Interviewer: What is the target?

Designer: An anti-sigma factor antagonist from Solirubrobacter, possibly just one domain of it. The site combines a loop surface, including E23, D25, L26, F56 and D58, with helical residues such as T59, A87, R90, L91 and I94.

Interviewer: The target sequence is: MTPGLEVHVTREAGVATARVVGEVDLLTSVALNRELEIVLEGEPDWLRLDLREVIFMDTSGVAVLIKARRRALEAGCRFSVKSASPAIQRLLEITGLASLLGE

The starting binder is: MKSEEEEEEEEEEEEIEILMESLKRNLEMIRQIFNSIKNNDDPDDIREDIRLFIRFLKRAIKLFVELVKAIIRFIKRRSQ

Co-folded model of the target and the binder:
Amino acid sequence: MTPGLEVHVTREAGVATARVVGEVDLLTSVALNRELEIVLEGEPDWLRLDLREVIFMDTSGVAVLIKARRRALEAGCRFSVKSASPAIQRLLEITGLASLLGE
Amino acid sequence: MKSEEEEEEEEEEEEIEILMESLKRNLEMIRQIFNSIKNNDDPDDIREDIRLFIRFLKRAIKLFVELVKAIIRFIKRRSQ
Repeated sequence: MTPGLEVHVTREAGVATARVVGEVDLLTSVALNRELEIVLEGEPDWLRLDLREVIFMDTSGVAVLIKARRRALEAGCRFSVKSASPAIQRLLEITGLASLLGE
Repeated sequence: MKSEEEEEEEEEEEEIEILMESLKRNLEMIRQIFNSIKNNDDPDDIREDIRLFIRFLKRAIKLFVELVKAIIRFIKRRSQ
């Protein structure tokens, strides 16, 4: 368990929801990347991220999301951000990931 | 087989590398936020971007201070 980040995964009817809590930086992004990798190995139809409780994310966190999007596409898995704080929403827009927002 | 001293030195070097990379990534985000501020004409977006800029600036300062502390610790160990 990496200090400053928690990832809580639930699975229901082919939808995997990963609720992320805390900060995503260089160190914690490694754990996030690993957790999302594990979820995608389970081959869900849809991976949804709940980022409401993410209070900080830098470019390493953005890179994890980009990588997860690529992996999901390769697996035929829909990937989206279910919810995020206004700050994180704006960050995703600034970094070119606005298309993940929704649902 | 590494001595306890060699392991401590390697841990200090790794800490410095992590702090340097963390600072670099934080500065990259600051640059992107600033570019957003320059290119945006919506007051609500600009206000949020400024809040983000300040948050990342505060973190960059913290990372820089931690980096300097780590470098000083490394130098002191080598001078013993």

How are variants judged?

Designer: Each is compared with the current lead, the best design so far. Every structure and outcome comes from computation, with nothing measured in a lab.

Interviewer: Take S to Y at position 36 and R to I at position 59. Binder S36 hydrogen-bonds to target R90 and touches I94; binder R59 salt-bridges target E23 and D25 and touches F56. Does predicted binding go down?

Designer: Yes, sharply, and no reliable pose emerges. Isoleucine cannot pair with acidic residues, and tyrosine may be too bulky, but either could be responsible.

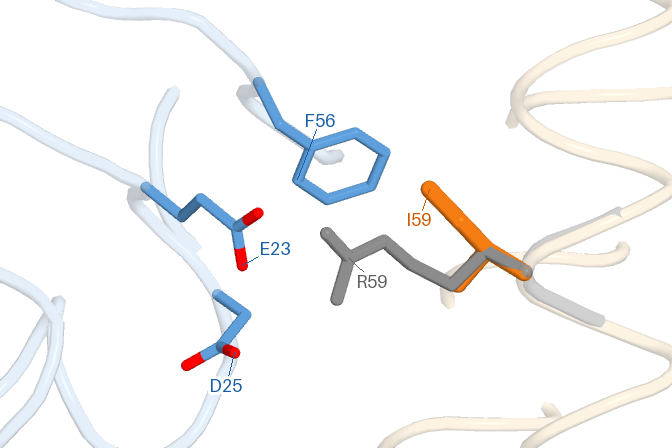
R to I at position 59, overlaid on the earlier pose near target E23, D25 and F56, with the old side chain gray, the new orange and target residues blue. In every panel, a dashed line is a polar contact in that particular model; a bond that most other predictions lack is treated as absent in the text.

Interviewer: Assess whether S to L at position 36 and D to N at position 45 damage binding. Both original residues touch target R90, and the serine also meets I94.

Designer: They don't; predicted binding improves, making this the current lead. Binder L36 gives up the hydrogen bond but rests against target I94, plausibly a good hydrophobic match, while binder N45 stays on R90. The first helix also shifts its contacts, with binder I18 moving from target L27 to L26 and binder N26 hydrogen-bonding to target T59.

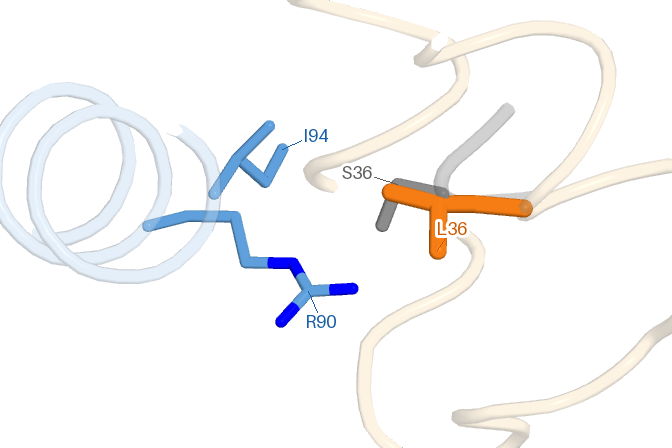
S to L at position 36, with target R90 and I94.

Interviewer: Would D to T at position 42 and D to Y at position 49 disrupt binding? Both aspartates form salt bridges with target R90.

Designer: Yes, severely in the prediction, leaving no dependable pose. Removing both negative charges probably deprives that arginine of its partners.

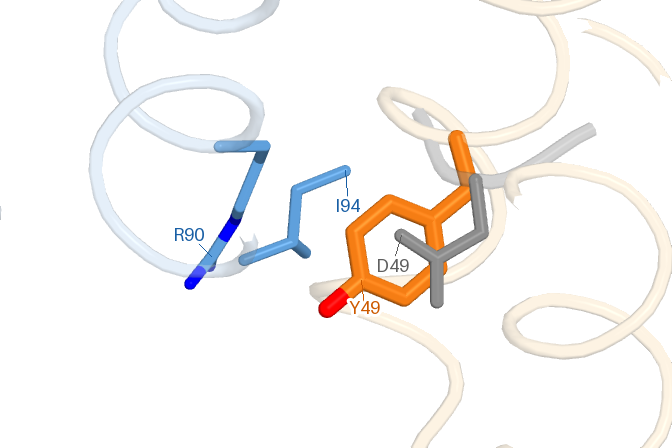
D to Y at position 49, with target R90 and I94.

Interviewer: Binder R25 touches target T59, and binder R55 touches target F56. Should R to L at position 25 with R to M at position 55 bind worse than the current lead?

Designer: Yes, it is predicted to be worse. Binder M55 keeps target F56 and reaches I88, but binder L25 only grazes the target. Binder N26 loses its hydrogen bond, and binder I18 and S22 leave target L26, suggesting a less well seated first helix.

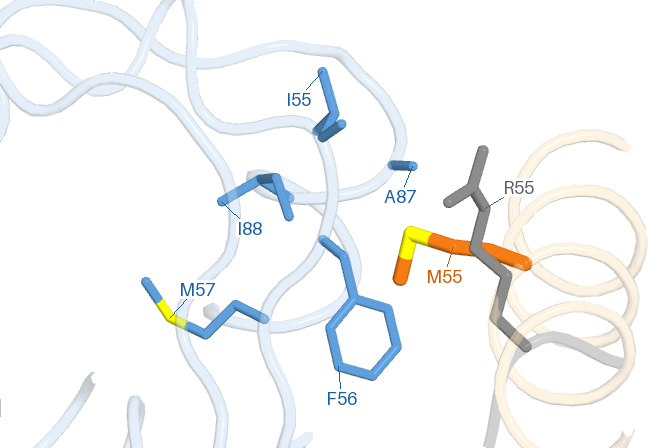
R to M at position 55, with target I55, F56, M57, A87 and I88.

Interviewer: Consider N to Q at position 45 and E to M at position 48. Both original residues touch target R90, and the glutamate also meets P86 and hydrogen-bonds to the A87 backbone. Does predicted binding fall?

Designer: No, it stays level, and neither replacement is kept. Binder Q45 holds target R90, and binder M48 covers P86, A87 and R90. That packing may offset the lost hydrogen bond and a lost salt bridge from binder D42.

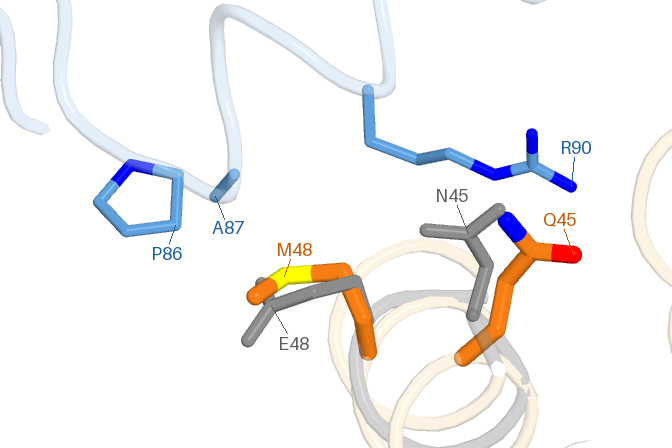
E to M at position 48 and N to Q at position 45, with target P86, A87 and R90.

Interviewer: Assess N to D at position 45 with L to N at position 52. The asparagine touches target R90; the leucine lies against R90 and L91. Is binding damaged?

Designer: It is; predicted binding suffers badly, with no credible pose. The starting binder already accommodates D45, so suspicion falls on putting a polar amide against hydrophobic target L91.

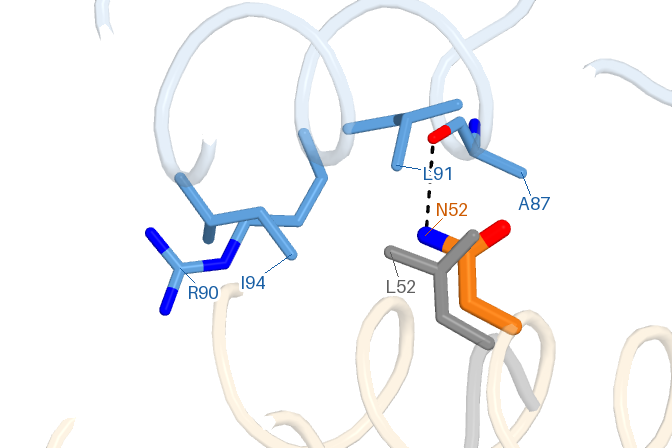
L to N at position 52, with target A87, R90, L91 and I94.

Interviewer: Would L to F at position 19 and R to T at position 59 disrupt binding? The leucine brushes target L26, while the arginine now touches target D25 and salt-bridges D58.

Designer: Yes, modelled binding drops steeply and the pose becomes uncertain. Threonine likely lacks the reach and charge for this acidic patch, though the phenylalanine may contribute.

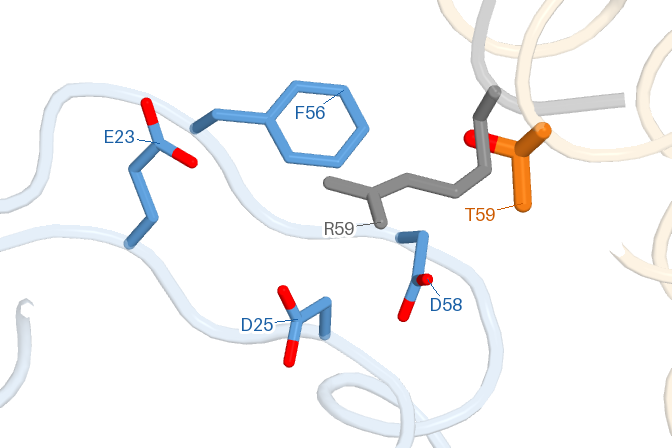
R to T at position 59, with target E23, D25, F56 and D58.

Interviewer: Binder I18 contacts target L26, and binder L36 contacts target I94. Should I to T at position 18 with L to R at position 36 bind worse?

Designer: Yes, far worse by prediction. Both contacts survive, but binder R36 brings a positive charge close to target R90. Repulsion is a likely cause, and the smaller threonine may also cover target L26 less well.

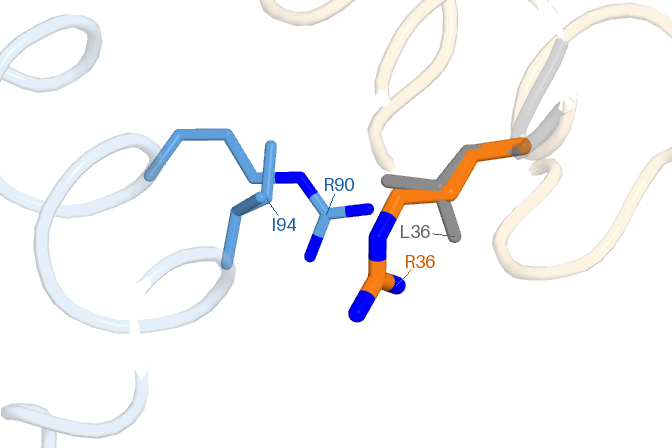
L to R at position 36, with target R90 and I94.

Interviewer: After L to G at position 52 and R to K at position 55, does predicted binding decline? The leucine sits on target R90 and L91, the arginine on target F56.

Designer: Yes, greatly, and the binder finds no convincing placement. Lysine preserves the charge, whereas glycine removes the side chain and tends to destabilize helices, making it the likelier cause.

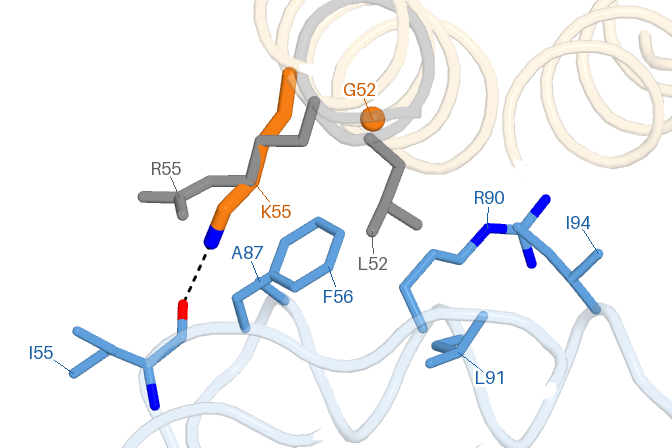
R to K at position 55 and L to G at position 52, with target I55, F56, A87, R90, L91 and I94.

Interviewer: Assess whether D to S at position 49 and L to M at position 52 harm binding. They replace a salt bridge to target R90 and that same leucine.

Designer: They do; predicted binding suffers heavily, with no trustworthy pose. Methionine is still hydrophobic, so the missing charge may matter more, although leucine's branched shape could count too.

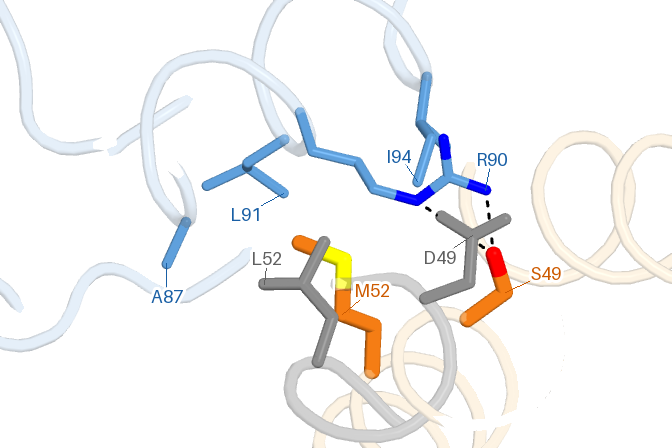
L to M at position 52 and D to S at position 49, with target A87, R90, L91 and I94.

Interviewer: Would Q to T at position 32 and L to T at position 57 disrupt binding? The glutamine touches target I94 and hydrogen-bonds to its backbone; the leucine makes no lasting target contact.

Designer: No, they enhance predicted binding, and both enter the current lead. Binder T32 only skims target I94, and binder T57 remains off the interface. The contacts don't explain the gain.

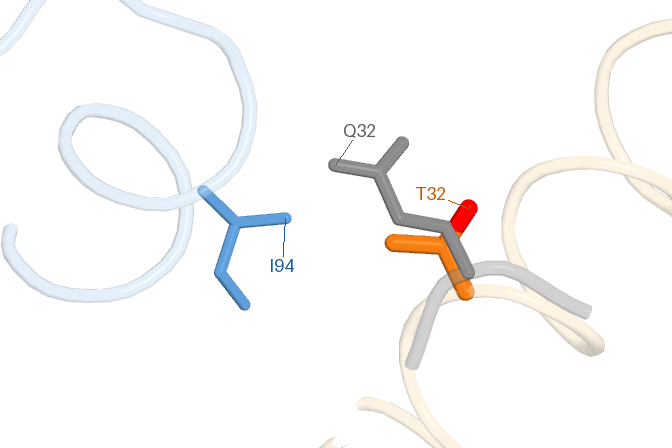
Q to T at position 32, with target I94.

Interviewer: Binder N45 touches target R90, and the binder's F56 lies against the target's F56, D58 and L91. Should N to R at position 45 with F to Q at position 56 bind worse?

Designer: Yes, it is expected to be much worse, with no settled pose. Losing the aromatic ring probably removes central packing, while the new arginine could repel target R90.

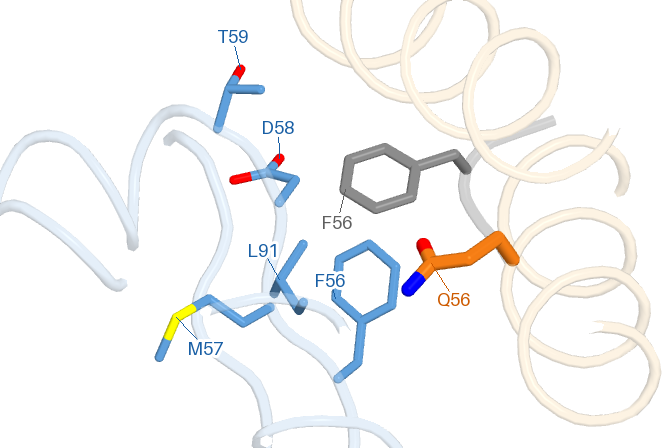
F to Q at position 56, with target F56, M57, D58, T59 and L91.

Interviewer: Take R to Q at position 51 and R to Y at position 55. Binder R51 grazes target A87; binder R55 touches target F56 and here salt-bridges E23. Does predicted binding go down?

Designer: Yes, a long way. Binder Q51 still grazes target A87 and binder Y55 keeps target F56, but both binder positions 55 and 59 lose their bridges to target E23. Contacts with target L26 and T59 also thin, so tyrosine may unsettle the wider fit.

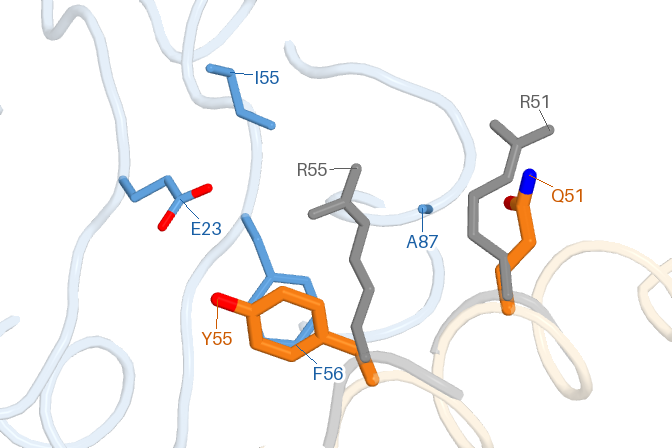
R to Y at position 55 and R to Q at position 51, with target E23, I55, F56 and A87.

Interviewer: Assess R to Q at position 55 with F to L at position 56. Both original residues touch target F56, the arginine also pairing with E23 and the phenylalanine meeting D58 and L91. Does binding suffer?

Designer: It does, drastically in the prediction, and no firm pose remains. Leucine may not fill the ring's space, and glutamine lacks the charge; the effects can't be separated.

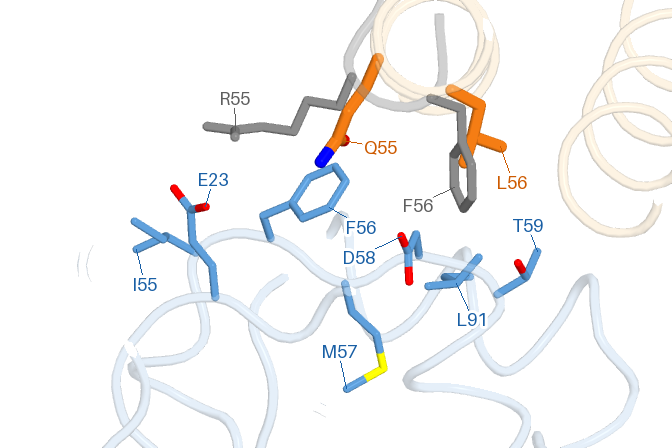
F to L at position 56 and R to Q at position 55, with target E23, I55, F56, M57, D58, T59 and L91.

Interviewer: Would R to N at position 25 and E to L at position 48 disrupt binding? The arginine touches target T59; the glutamate contacts target P86, A87 and R90, with a hydrogen bond to the A87 backbone.

Designer: No, predicted binding is enhanced, and this becomes the current lead. Binder N25 stays on target T59, and binder L48 covers the same three residues without the hydrogen bond. Leucine may suit the nonpolar proline and alanine, but the earlier methionine variant was level, so asparagine could be contributing.

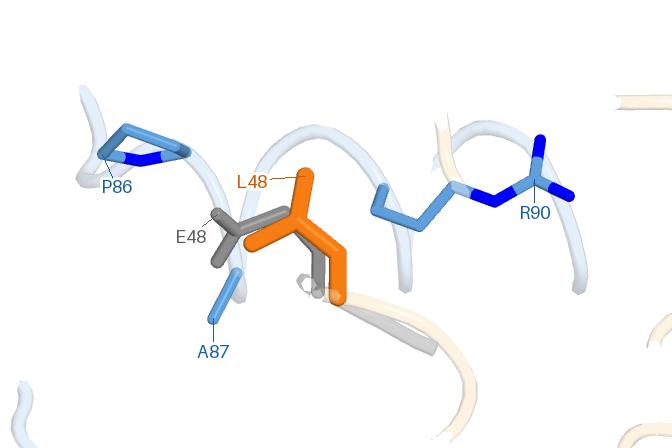
E to L at position 48, with target P86, A87 and R90.

Interviewer: Binder D42 salt-bridges target R90, and binder R55 rests on target F56. Should D to Y at position 42 with R to Y at position 55 bind worse?

Designer: Yes, considerably worse in the model. Binder Y42 hardly reaches target R90, so that bridge is gone. Binder Y55 keeps target F56, but contacts with target L26 and T59 thin again, hinting that tyrosine here disturbs the first helix's placement.

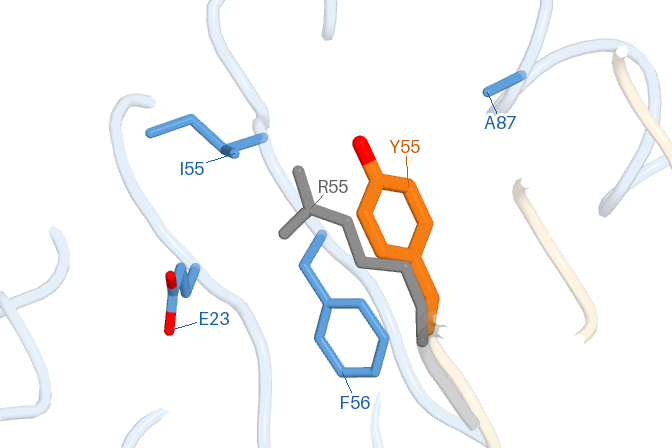
R to Y at position 55, with target E23, I55, F56 and A87.

Interviewer: After E to M at position 15 and M to K at position 20, does predicted binding drop? Neither original residue consistently touches the target.

Designer: No, it holds level, and the current lead stays. The new side chains are also off the interface, which probably explains it.

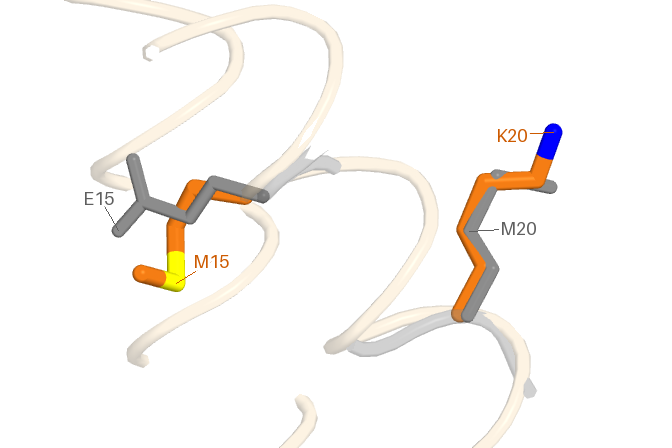
E to M at position 15 and M to K at position 20, with no target residue close enough to draw.

Interviewer: Assess whether S to A at position 22 and A to V at position 60 damage binding. The serine touches target L26; the alanine has no regular target contact.

Designer: They don't; predicted binding is stable, and neither is adopted. Binder A22 keeps target L26, suggesting the hydroxyl is dispensable, and binder V60 makes no lasting contact.

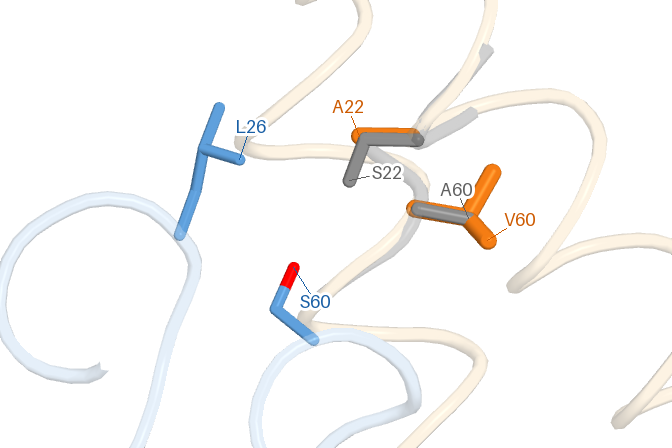
S to A at position 22 and A to V at position 60, with target L26 and S60.

Interviewer: Would N to L at position 25 and L to Q at position 36 disrupt binding? The asparagine touches target T59, and the leucine touches target I94.

Designer: Yes, predicted binding is badly disrupted, without a reliable pose. Leucine may be a poor neighbor for polar target T59, consistent with the earlier variant at position 25, while glutamine offers target I94 less hydrophobic surface.

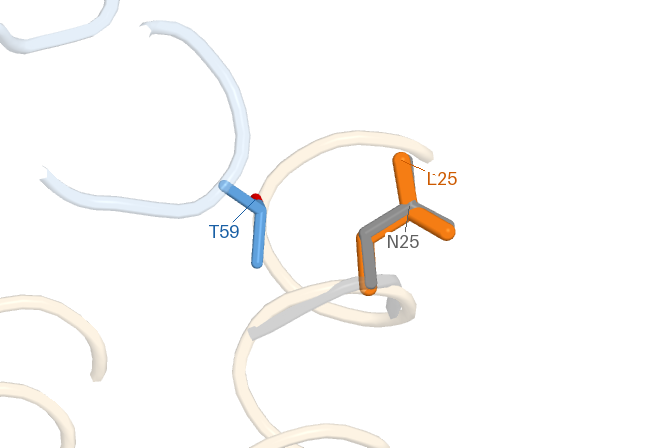
N to L at position 25, overlaid on the earlier pose beside target T59.

Interviewer: Which design is best overall?

Designer: The one carrying binder N25, T32, L36, N45, L48 and T57. Its predicted binding is far better than the starting binder's, and its interface is modelled with confidence. Its sequence is: MKSEEEEEEEEEEEEIEILMESLKNNLEMIRTIFNLIKNNDDPDNIRLDIRLFIRFTKRAIKLFVELVKAIIRFIKRRSQ

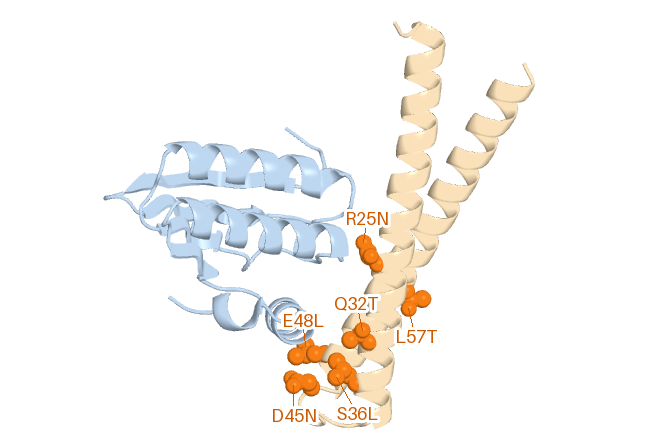
The final complex, with the target pale blue, the binder pale orange and side chains that differ from the start as orange spheres.

Interviewer: What does this target want from a binder?

Designer: Replacements came in pairs, so individual preferences are inferences. The predictions favor a hydrophobic center, with binder L52 and F56 against target L91, flanked by binder L36 on target I94 and L48 on target P86 and A87. Around target R90, they favor aspartates at binder positions 42 and 49 and an amide at 45. Across the site, they favor binder R55 on target F56 and binder R59 at the acidic loops. On the first helix, binder I18 and a small residue at 22 meet target L26, while binder N25, N26 and M29 meet target T59.

They disfavor positive charge near target R90, removing its acidic partners, shrinking the hydrophobic center or making it polar, and losing the charge at binder position 59. Leucine at binder position 25 and tyrosine at 55 also look best avoided.